# Fitting a nanobody to a bacterial four helix bundle protein

Charged and polar side chains are comfortable in water, and a binder that covers them has to make up for the water it displaces. That is the problem posed by our target, a bacterial four helix bundle protein. The site spans helices and their adjoining loops, where glutamates and aspartates mingle with amides and a few aromatic rings.

The target sequence: MGNAIQDKTKAFAIKIINCYKFLTEEQHEFVMSKQMLRCGTSIGANTRESKNAQSRNDFLSKLSIALKEADETDYWLDLLHSTDYIDNDTYDSLATDCAEIIKILTAIIKTLKGE

The starting binder, a 124-residue nanobody: EVQLVESGGGVVQPGRSLRLSCAASGFTFRGSSMHWVRQAPGKGLEWIGNIAANGYTNYNPSLKSLVTISRDDSTNTLYLQMNSLRAEDTAIYYCAKRGGGNLGRRGPDGFDYWGKGTLVTVSS

This is the structural model for those sequences.
Amino acid sequence: MGNAIQDKTKAFAIKIINCYKFLTEEQHEFVMSKQMLRCGTSIGANTRESKNAQSRNDFLSKLSIALKEADETDYWLDLLHSTDYIDNDTYDSLATDCAEIIKILTAIIKTLKGE
Amino acid sequence: EVQLVESGGGVVQPGRSLRLSCAASGFTFRGSSMHWVRQAPGKGLEWIGNIAANGYTNYNPSLKSLVTISRDDSTNTLYLQMNSLRAEDTAIYYCAKRGGGNLGRRGPDGFDYWGKGTLVTVSS
């Protein structure tokens, strides 16, 4: 259970890092790309921290932060796409993965709150 | 489907200039970083440079003074201007782009889409 979301958030973070390299090195974009990198890699970092949660409420808090970072990542991807820094194929790949992570985190958080 | 078609090659005399074109279709050209690569007879692939979606250009340092890359997003066309051509500039010239899965890779091995190339021969 925990390994599936951690594996997905790590794979997503790697795609984000590669997109960051592309944006800085080939597209000469340094501002939005930095924001995308920070929040896109923080999803997995916060999900990983939840393994050491000291309580159900601490676990919920870590995952809520991860979800917030995923929502912010979705916003930066939309902006980068809307301003023609990433093409449709790149955007669809990253946005689809981000949306899946948001769905998984939302479901876990709903379960924790209802139980 | 992604298609890239180079044109403008031919025989030119040393010291002359030549402008190559690359017609692009099947993808959002204005959002793409576009590259020029060449291959001289019997040699490996040599990266010439790229032009970013915002018009920023990067060049191979050894070719920087000889080439200019530009783009026209209204016609989906990439250009390579070459000046003061020498015999060693004889090569097949390709336009290329990365696919979404190769954004982090360096060098020509990271390009998923290539044109067929246009031959430039610099000869007396």

None of these binders has been made or tested, so every structure and outcome is a computed prediction. Numbering is sequential along each chain and follows no antibody scheme.

In the starting model, all three of the nanobody's binding loops meet the target. CDR1 reaches target residues Phe22, Glu26, Asp84 and Asn88, and CDR2 follows the stretch from Glu25 to His28. CDR3 forms salt bridges with Glu25, Glu26 and Asp87 and rests a leucine against Cys19 and Phe22. Each round makes one substitution in the current lead, the best binder so far.

## Ala52→Gly

Does Ala52→Gly in CDR2 give a stronger binder, a weaker one, or no change? A stronger binder, by prediction. The alanine rests against target Gln27, whereas glycine only grazes Glu26 and Gln27. Those contacts do not explain the gain, though losing the methyl group or freeing the backbone may let the loop settle more comfortably. Gly52 is carried forward.

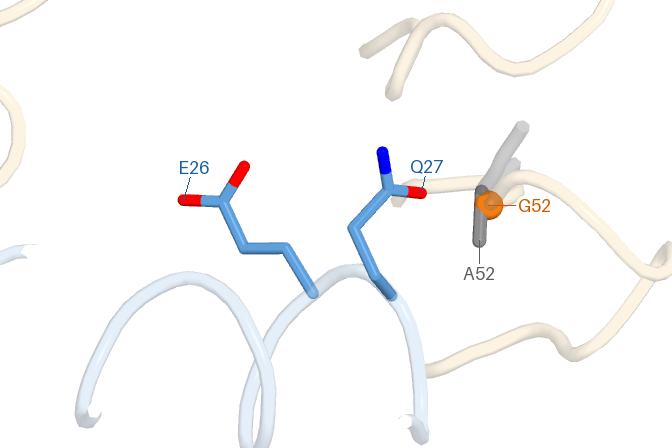
Ala52→Gly beside target Glu26 and Gln27, with the old side chain in gray, the new in orange and target residues in blue. Throughout, dashed lines are the polar contacts of just the one model drawn; only those that persist from model to model count as bonds in the text.

## Asn58→Tyr

Does the Asn58→Tyr variant bind more tightly than the current lead? No, predicted binding is essentially unchanged. This CDR2 asparagine hydrogen-bonds to the backbone of target Glu25. Tyrosine instead bonds to the Thr24 backbone and to His28, and lies against Glu25, Glu26 and His28. The wider footprint may merely compensate for the bond it gives up. Asn58 stays.

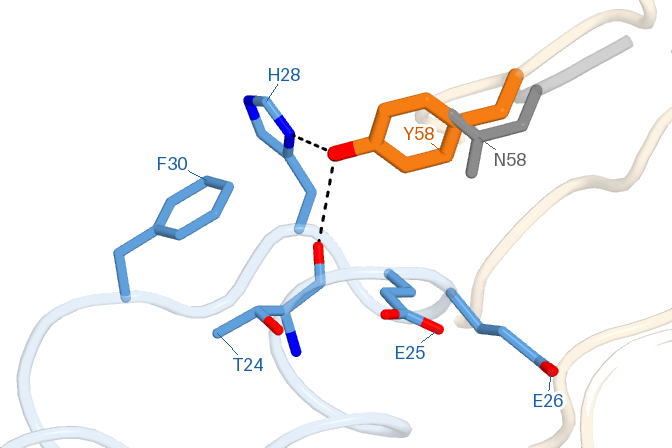
Asn58→Tyr with target Thr24, Glu25, Glu26, His28 and Phe30.

## Leu103→Trp

Does Leu103→Trp in CDR3 reduce affinity for the target? No, it leaves the computed affinity about where it is. Leucine touches target Cys19, Phe22 and Thr90. Tryptophan keeps Phe22 and Thr90, trades Cys19 for Asn18, and adds a hydrogen bond to Thr90. Either hydrophobic side chain seems to cover this patch adequately, and the lead keeps leucine.

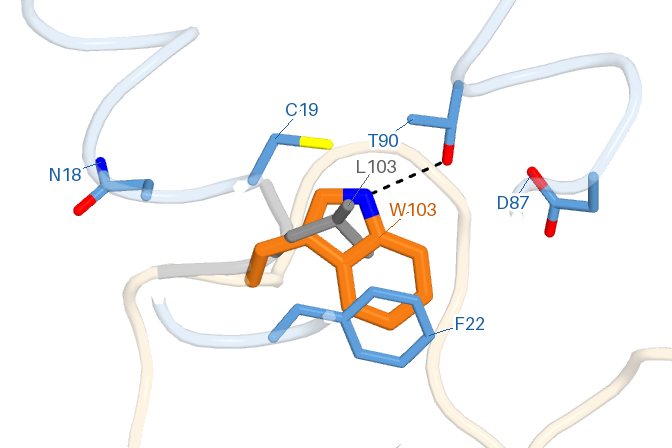
Leu103→Trp among target Asn18, Cys19, Phe22, Asp87 and Thr90.

## Ala53→Lys

Does Ala53→Lys in CDR2 lower affinity? No, modelled affinity seems to increase. Alanine offers only a hydrogen bond from its backbone to target Gln27. Lysine keeps that bond and reaches across to lie on target Asp84 and Tyr85. The added packing probably outweighs a loss nearby, where binder Asn50 lets go of the target's Glu26 backbone. Lys53 joins Gly52 in the lead.

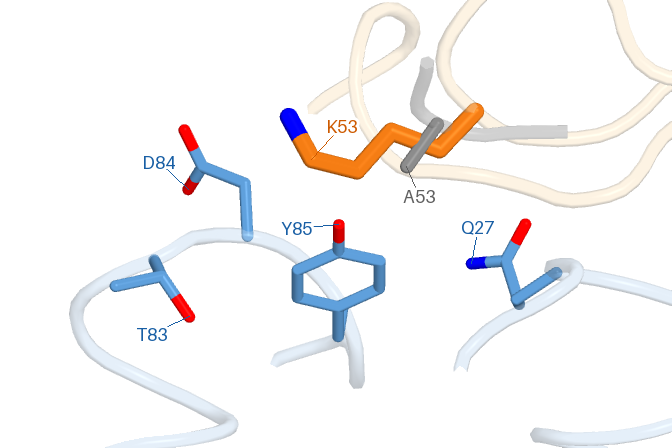
Ala53→Lys near target Gln27, Thr83, Asp84 and Tyr85.

## Ser33→Thr

Where does Ser33→Thr belong: stronger, weaker or unchanged? It is predicted to be much weaker. This CDR1 serine nestles against target Phe22 and Glu26 and hydrogen-bonds to the glutamate. With threonine, the binder cannot be placed reliably on the target. Threonine retains a hydroxyl, so its extra methyl branch is the likely trouble in a snug space. Serine remains.

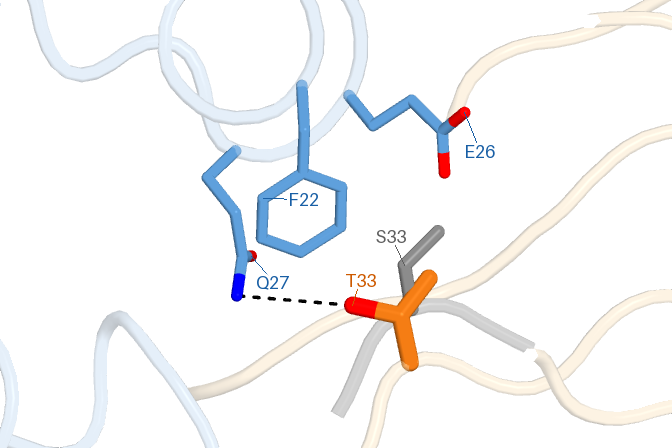
Ser33→Thr with target Phe22, Glu26 and Gln27.

## Ser33→Asn

Does Ser33→Asn give a tighter binder than the current lead? No, computed binding is far weaker. Asparagine still meets target Phe22, but it loses serine's packing against Glu26 and bonds to that residue's backbone instead of its side chain. Binder Asn50 regains its bond to the same backbone without rescuing the design. As with threonine, extra size may be the problem, and Ser33 is kept.

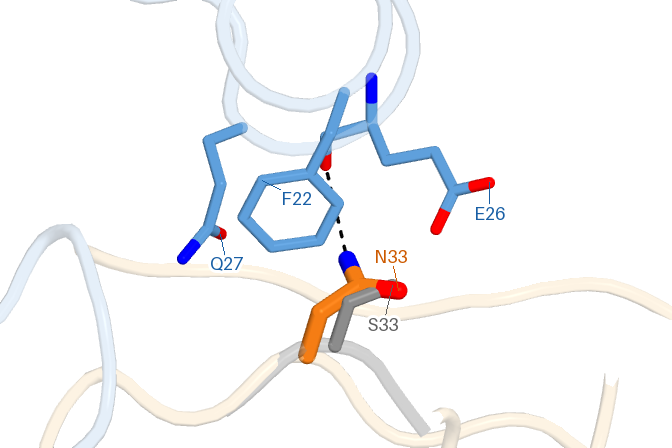
Ser33→Asn beside target Phe22, Glu26 and Gln27.

## Lys53→Glu

Does Lys53→Glu cost the binder affinity? Yes, it sharply reduces the predicted affinity. Lysine bonds through its backbone to target Gln27 and lies along Asp84 and Tyr85, while the glutamate variant has no dependable bound arrangement. Repulsion between the new carboxylate and Asp84 is a plausible cause. The lead retains lysine.

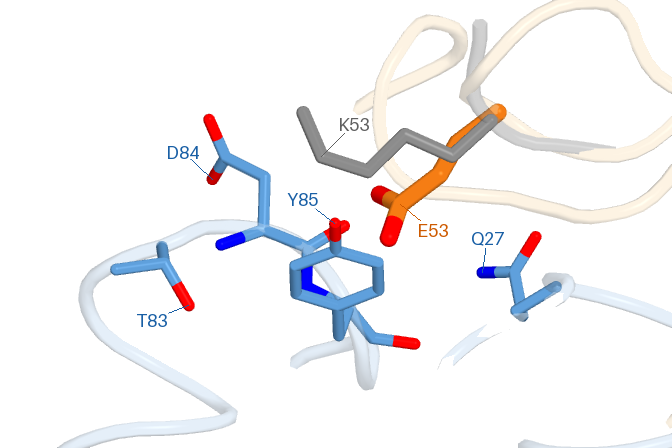
Lys53→Glu laid onto the earlier design's pose, with target Gln27, Thr83, Asp84 and Tyr85.

## Tyr56→His

Does Tyr56→His in CDR2 reduce affinity? Yes, it seems to decrease in the model. Tyrosine leans on target His28, and histidine keeps that contact while adding a hydrogen bond to it. The contacts alone do not account for the decline, but the larger tyrosine ring may provide packing worth more than the new bond. Tyr56 stays.

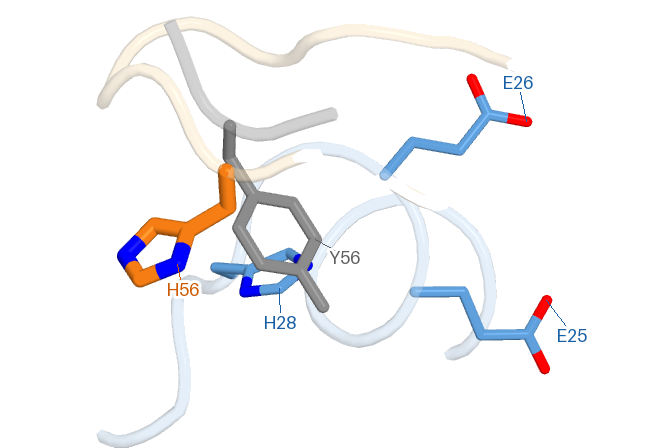
Tyr56→His near target Glu25, Glu26 and His28.

## Asn50→Lys

Is the binder stronger, weaker or the same with Asn50→Lys? Much weaker, according to the prediction. In the current lead, this CDR2 asparagine only brushes target Glu26. Lysine might look like a natural partner for that acid, yet no convincing complex emerges. Perhaps a long charged chain cannot fit where binder Ser33, His35 and Arg98 already engage the glutamate. Asn50 is retained.

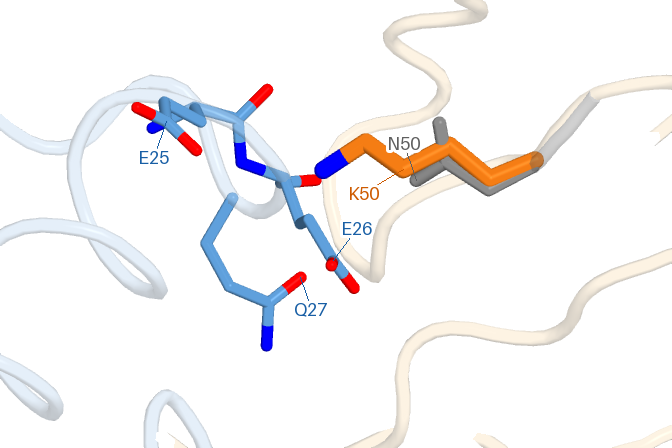
Asn50→Lys superimposed on the earlier design's pose, with target Glu25, Glu26 and Gln27.

## Gly31→Leu

Does Gly31→Leu in CDR1 tighten binding? No, modelled binding is much weaker. Leucine preserves glycine's backbone hydrogen bond to target Gln27 and adds contact with Asp84, while binder Lys53 settles against Gln27. Elsewhere, however, binder Lys97 loses its salt bridge to target Asp87, and binder Ser33 and Leu103 come away from target Phe22 and Cys19, respectively. The added bulk appears to shift the wider interface, and glycine stays.

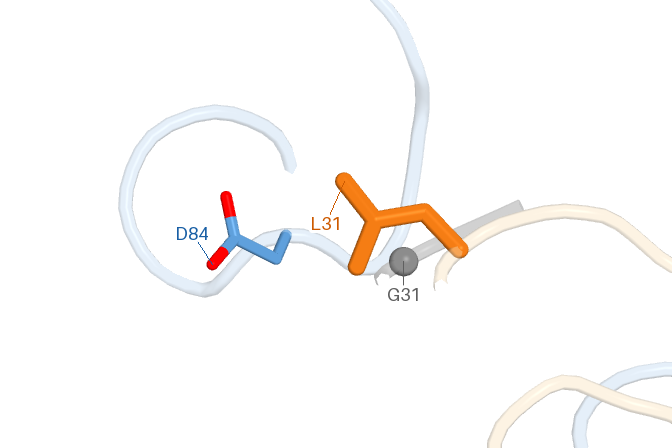
Gly31→Leu next to target Asp84.

## Asn58→Asp

Does Asn58→Asp reduce affinity? Yes, it lowers the computed affinity. Asparagine's hydrogen bond to the target's Glu25 backbone disappears, leaving aspartate in only faint contact with Glu25 and His28. The two side chains are similar in shape, but aspartate cannot donate a hydrogen bond and brings negative charge near a glutamate. Either could explain the loss, and Asn58 remains.

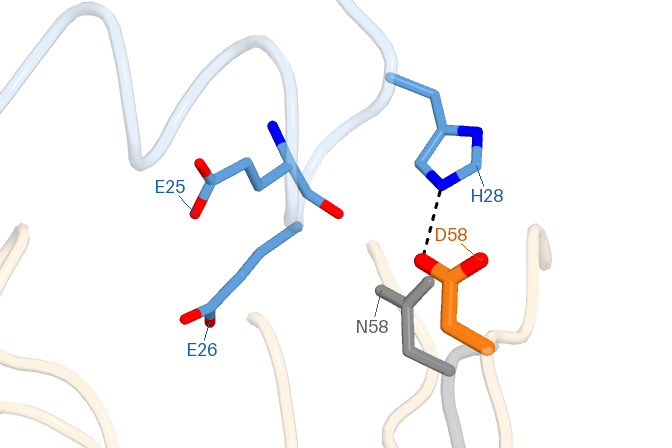
Asn58→Asp with target Glu25, Glu26 and His28.

## Ser33→Asp

Does affinity fall with Ser33→Asp? Yes, predicted affinity seems to fall steeply. Serine's fit against target Phe22 and Glu26 gives way to a complex too uncertain to interpret. Aspartate is larger, and it would face Glu26 with a like charge where serine offers a hydrogen bond, so crowding and repulsion may both contribute. The lead keeps Ser33.

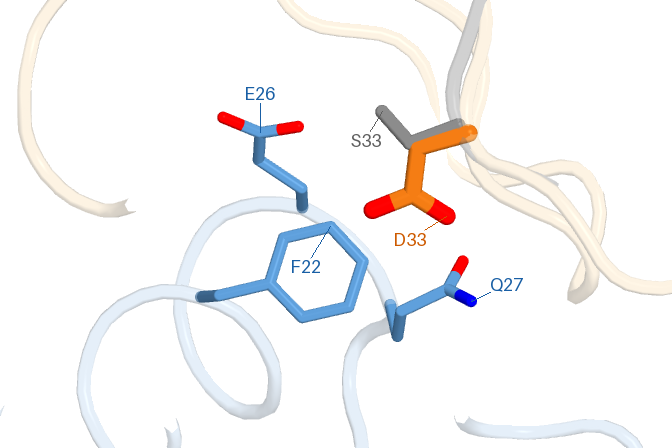
Ser33→Asp laid onto the earlier design's pose, beside target Phe22, Glu26 and Gln27.

## Leu103→Lys

Which bin takes Leu103→Lys: stronger, weaker or no change? Weaker, by a wide predicted margin. In the current lead, leucine covers target Asn18, Cys19, Phe22 and Thr90, whereas lysine just skims Asn18. Given that tryptophan is tolerated, this patch seems to need hydrophobic cover, which a charged tip that prefers water supplies poorly. Leucine stays.

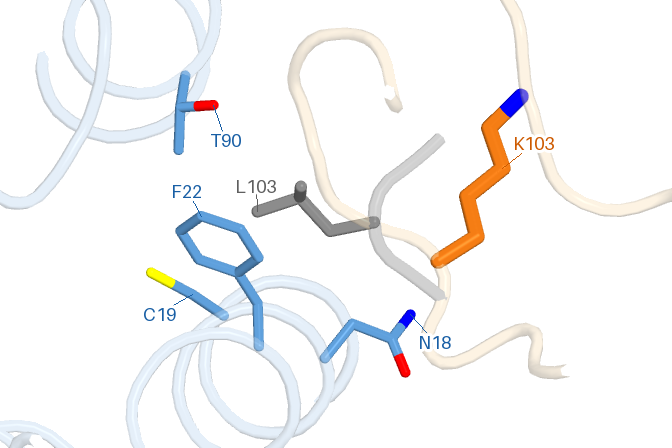
Leu103→Lys among target Asn18, Cys19, Phe22 and Thr90.

## Lys53→Ile

Does the Lys53→Ile variant hold the target more tightly? No, its computed binding is about the same. Isoleucine preserves the backbone bond to target Gln27 and the contacts with Asp84 and Tyr85, and it also presses on Gln27. That a neutral residue does as well suggests lysine contributes more through packing than through charge. Lys53 keeps its place.

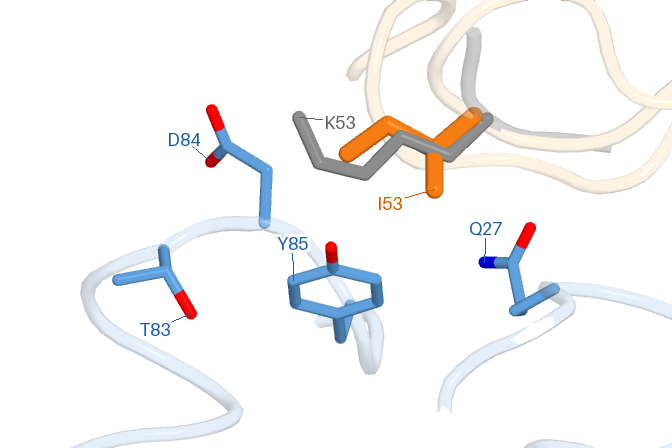
Lys53→Ile near target Gln27, Thr83, Asp84 and Tyr85.

## Gly100→Pro

Does Gly100→Pro in CDR3 reduce affinity? No, it raises the predicted affinity. Glycine hardly reaches target Asp89 and Thr90, while the proline ring sits against both and against Ser93. Proline also restricts the backbone, which may help hold the loop in its bound shape.

Contacts change in CDR1 too. Binder Thr28 now touches target Asp87 and hydrogen-bonds to Asn88, and binder Ser32 bonds to Asp87. Although binder Leu103 loses touch with target Cys19, Pro100 is carried forward with Gly52 and Lys53.

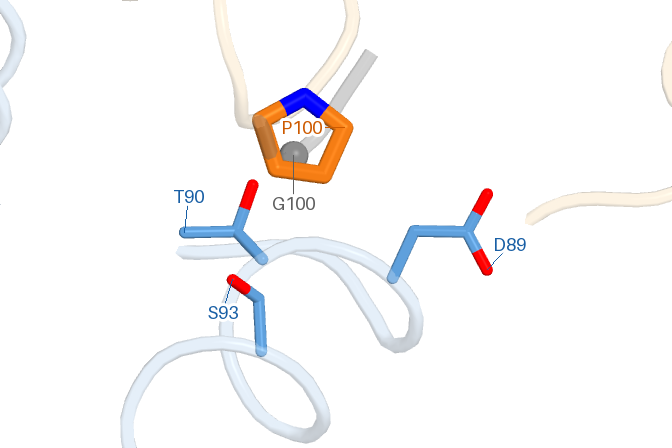
Gly100→Pro with target Asp89, Thr90 and Ser93.

## Tyr113→Phe

Does Tyr113→Phe in CDR3 diminish affinity? No, modelled affinity seems steady. Tyrosine makes only glancing contact with target Asp89, and phenylalanine, lacking the hydroxyl, has no lasting contact with the target. That hydroxyl apparently contributes little at the edge of the interface. The lead keeps Tyr113.

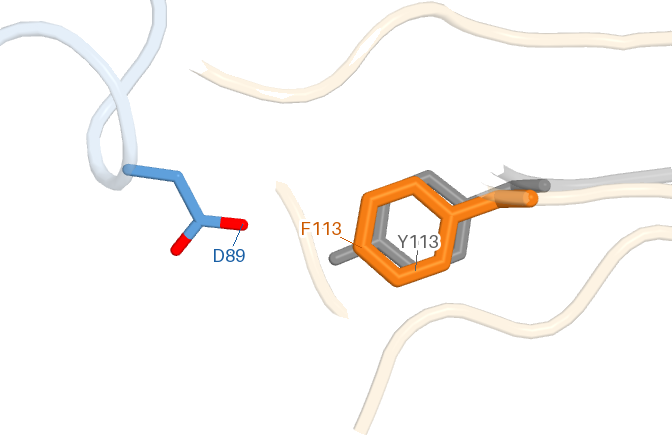
Tyr113→Phe with target Asp89.

## Lys53→Trp

Does Lys53→Trp count as stronger, weaker or no change? The prediction is no real change. Tryptophan retains lysine's contacts, adds packing against target Gln27 and hydrogen-bonds to the Thr83 backbone. Binder Leu103 regains target Cys19, and binder Tyr113 bonds to target Asp89. In exchange, binder Thr28 releases target Asp87 and Asn88, and binder Arg30 no longer packs against target Asp84. Gains and losses appear to cancel, and lysine stays.

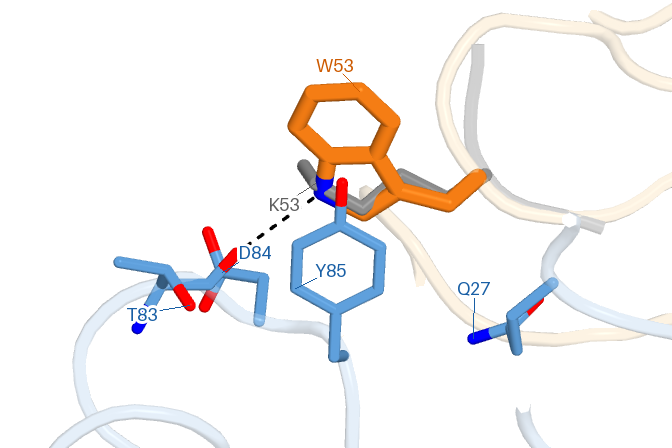
Lys53→Trp beside target Gln27, Thr83, Asp84 and Tyr85.

## Lys53→Ala

With Pro100 in place, does Lys53→Ala bind more tightly than the current lead? No, binding is expected to be weaker. The backbone bond to target Gln27 survives, but alanine falls short of Asp84 and Tyr85. Binder Asn54 picks up a hydrogen bond to Tyr85, while binder Thr28 slips off target Asp87. Side-chain reach still seems to matter, and Lys53 is retained.

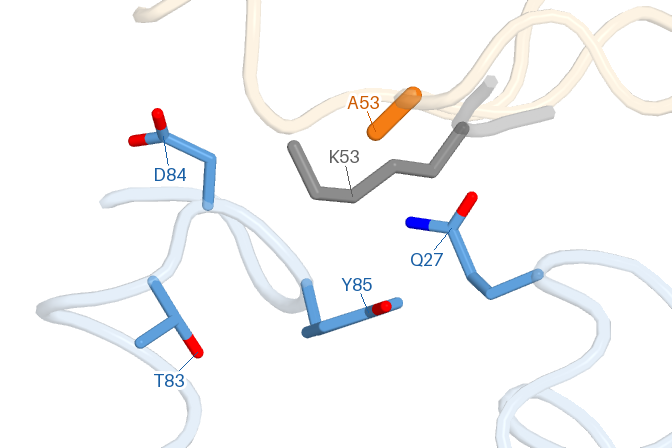
Lys53→Ala with target Gln27, Thr83, Asp84 and Tyr85.

## Lys53→Gly

Does Lys53→Gly reduce affinity? Yes, it reduces the computed affinity. Glycine keeps the backbone bond to target Gln27 but has no side chain to lay on Asp84 and Tyr85. Binder Asn50 recovers its bond to the target's Glu26 backbone, while binder Thr28 and Ser32 lose their hold on target Asp87. As with alanine, missing packing is the likely cost, and lysine remains.

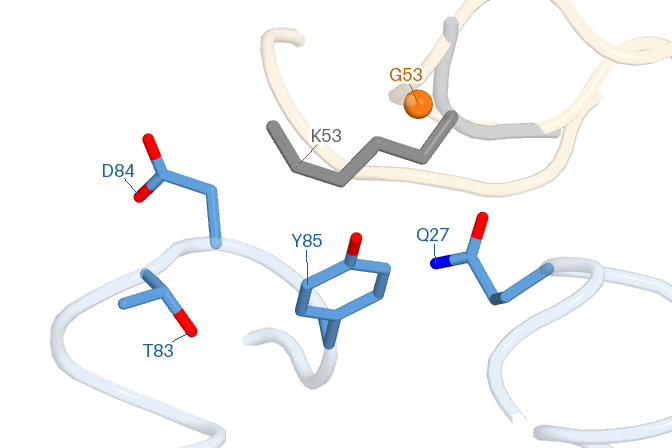
Lys53→Gly near target Gln27, Thr83, Asp84 and Tyr85.

## Ala52→Gly, Ala53→Lys and Gly100→Pro together

The best design of the series carries these three substitutions. It is predicted to bind far better than the starting nanobody, and its interface is modelled with confidence.

Its sequence: EVQLVESGGGVVQPGRSLRLSCAASGFTFRGSSMHWVRQAPGKGLEWIGNIGKNGYTNYNPSLKSLVTISRDDSTNTLYLQMNSLRAEDTAIYYCAKRGPGNLGRRGPDGFDYWGKGTLVTVSS

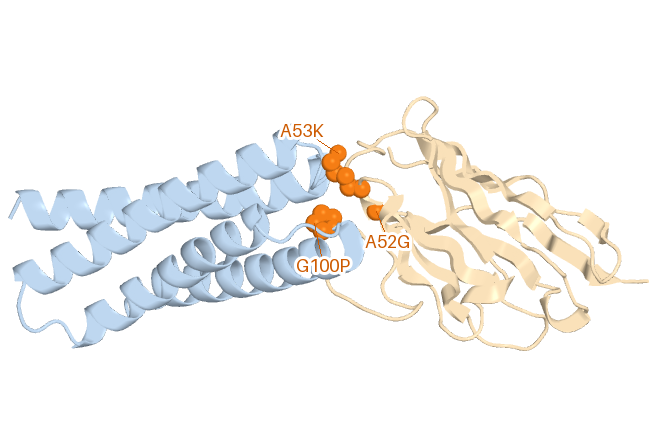
The whole final complex, with the target in pale blue, the binder in pale orange and the side chains that differ from the start as orange spheres.

## What this target wants from a binder

The predictions favor a close polar fit around target Glu26, supplied by binder Ser33, His35 and Arg98. Binder Arg30, Lys97 and Arg106 add salt bridges to target Asp84, Asp87 and Glu25, respectively. Of these binder positions, only 33 is varied here, and it strongly prefers the small serine to threonine, asparagine or aspartate.

Around that center, the models favor glycine over alanine at binder position 52 and proline over glycine at 100. Position 53 needs enough side chain to reach target Asp84 and Tyr85, with lysine, isoleucine and tryptophan serving about equally. Position 103 calls for a hydrophobic residue, leucine or tryptophan, over target Phe22. Tyrosine suits position 56 better than histidine, and position 58 does best with a hydrogen-bond donor such as asparagine or tyrosine.

The predictions argue against acidic residues at binder positions 33, 53 and 58, all close to target carboxylates, and against leucine's bulk at 31. Positive charge is no general answer to this acidic surface either, since lysine at 50 or 103 is predicted to weaken binding severely.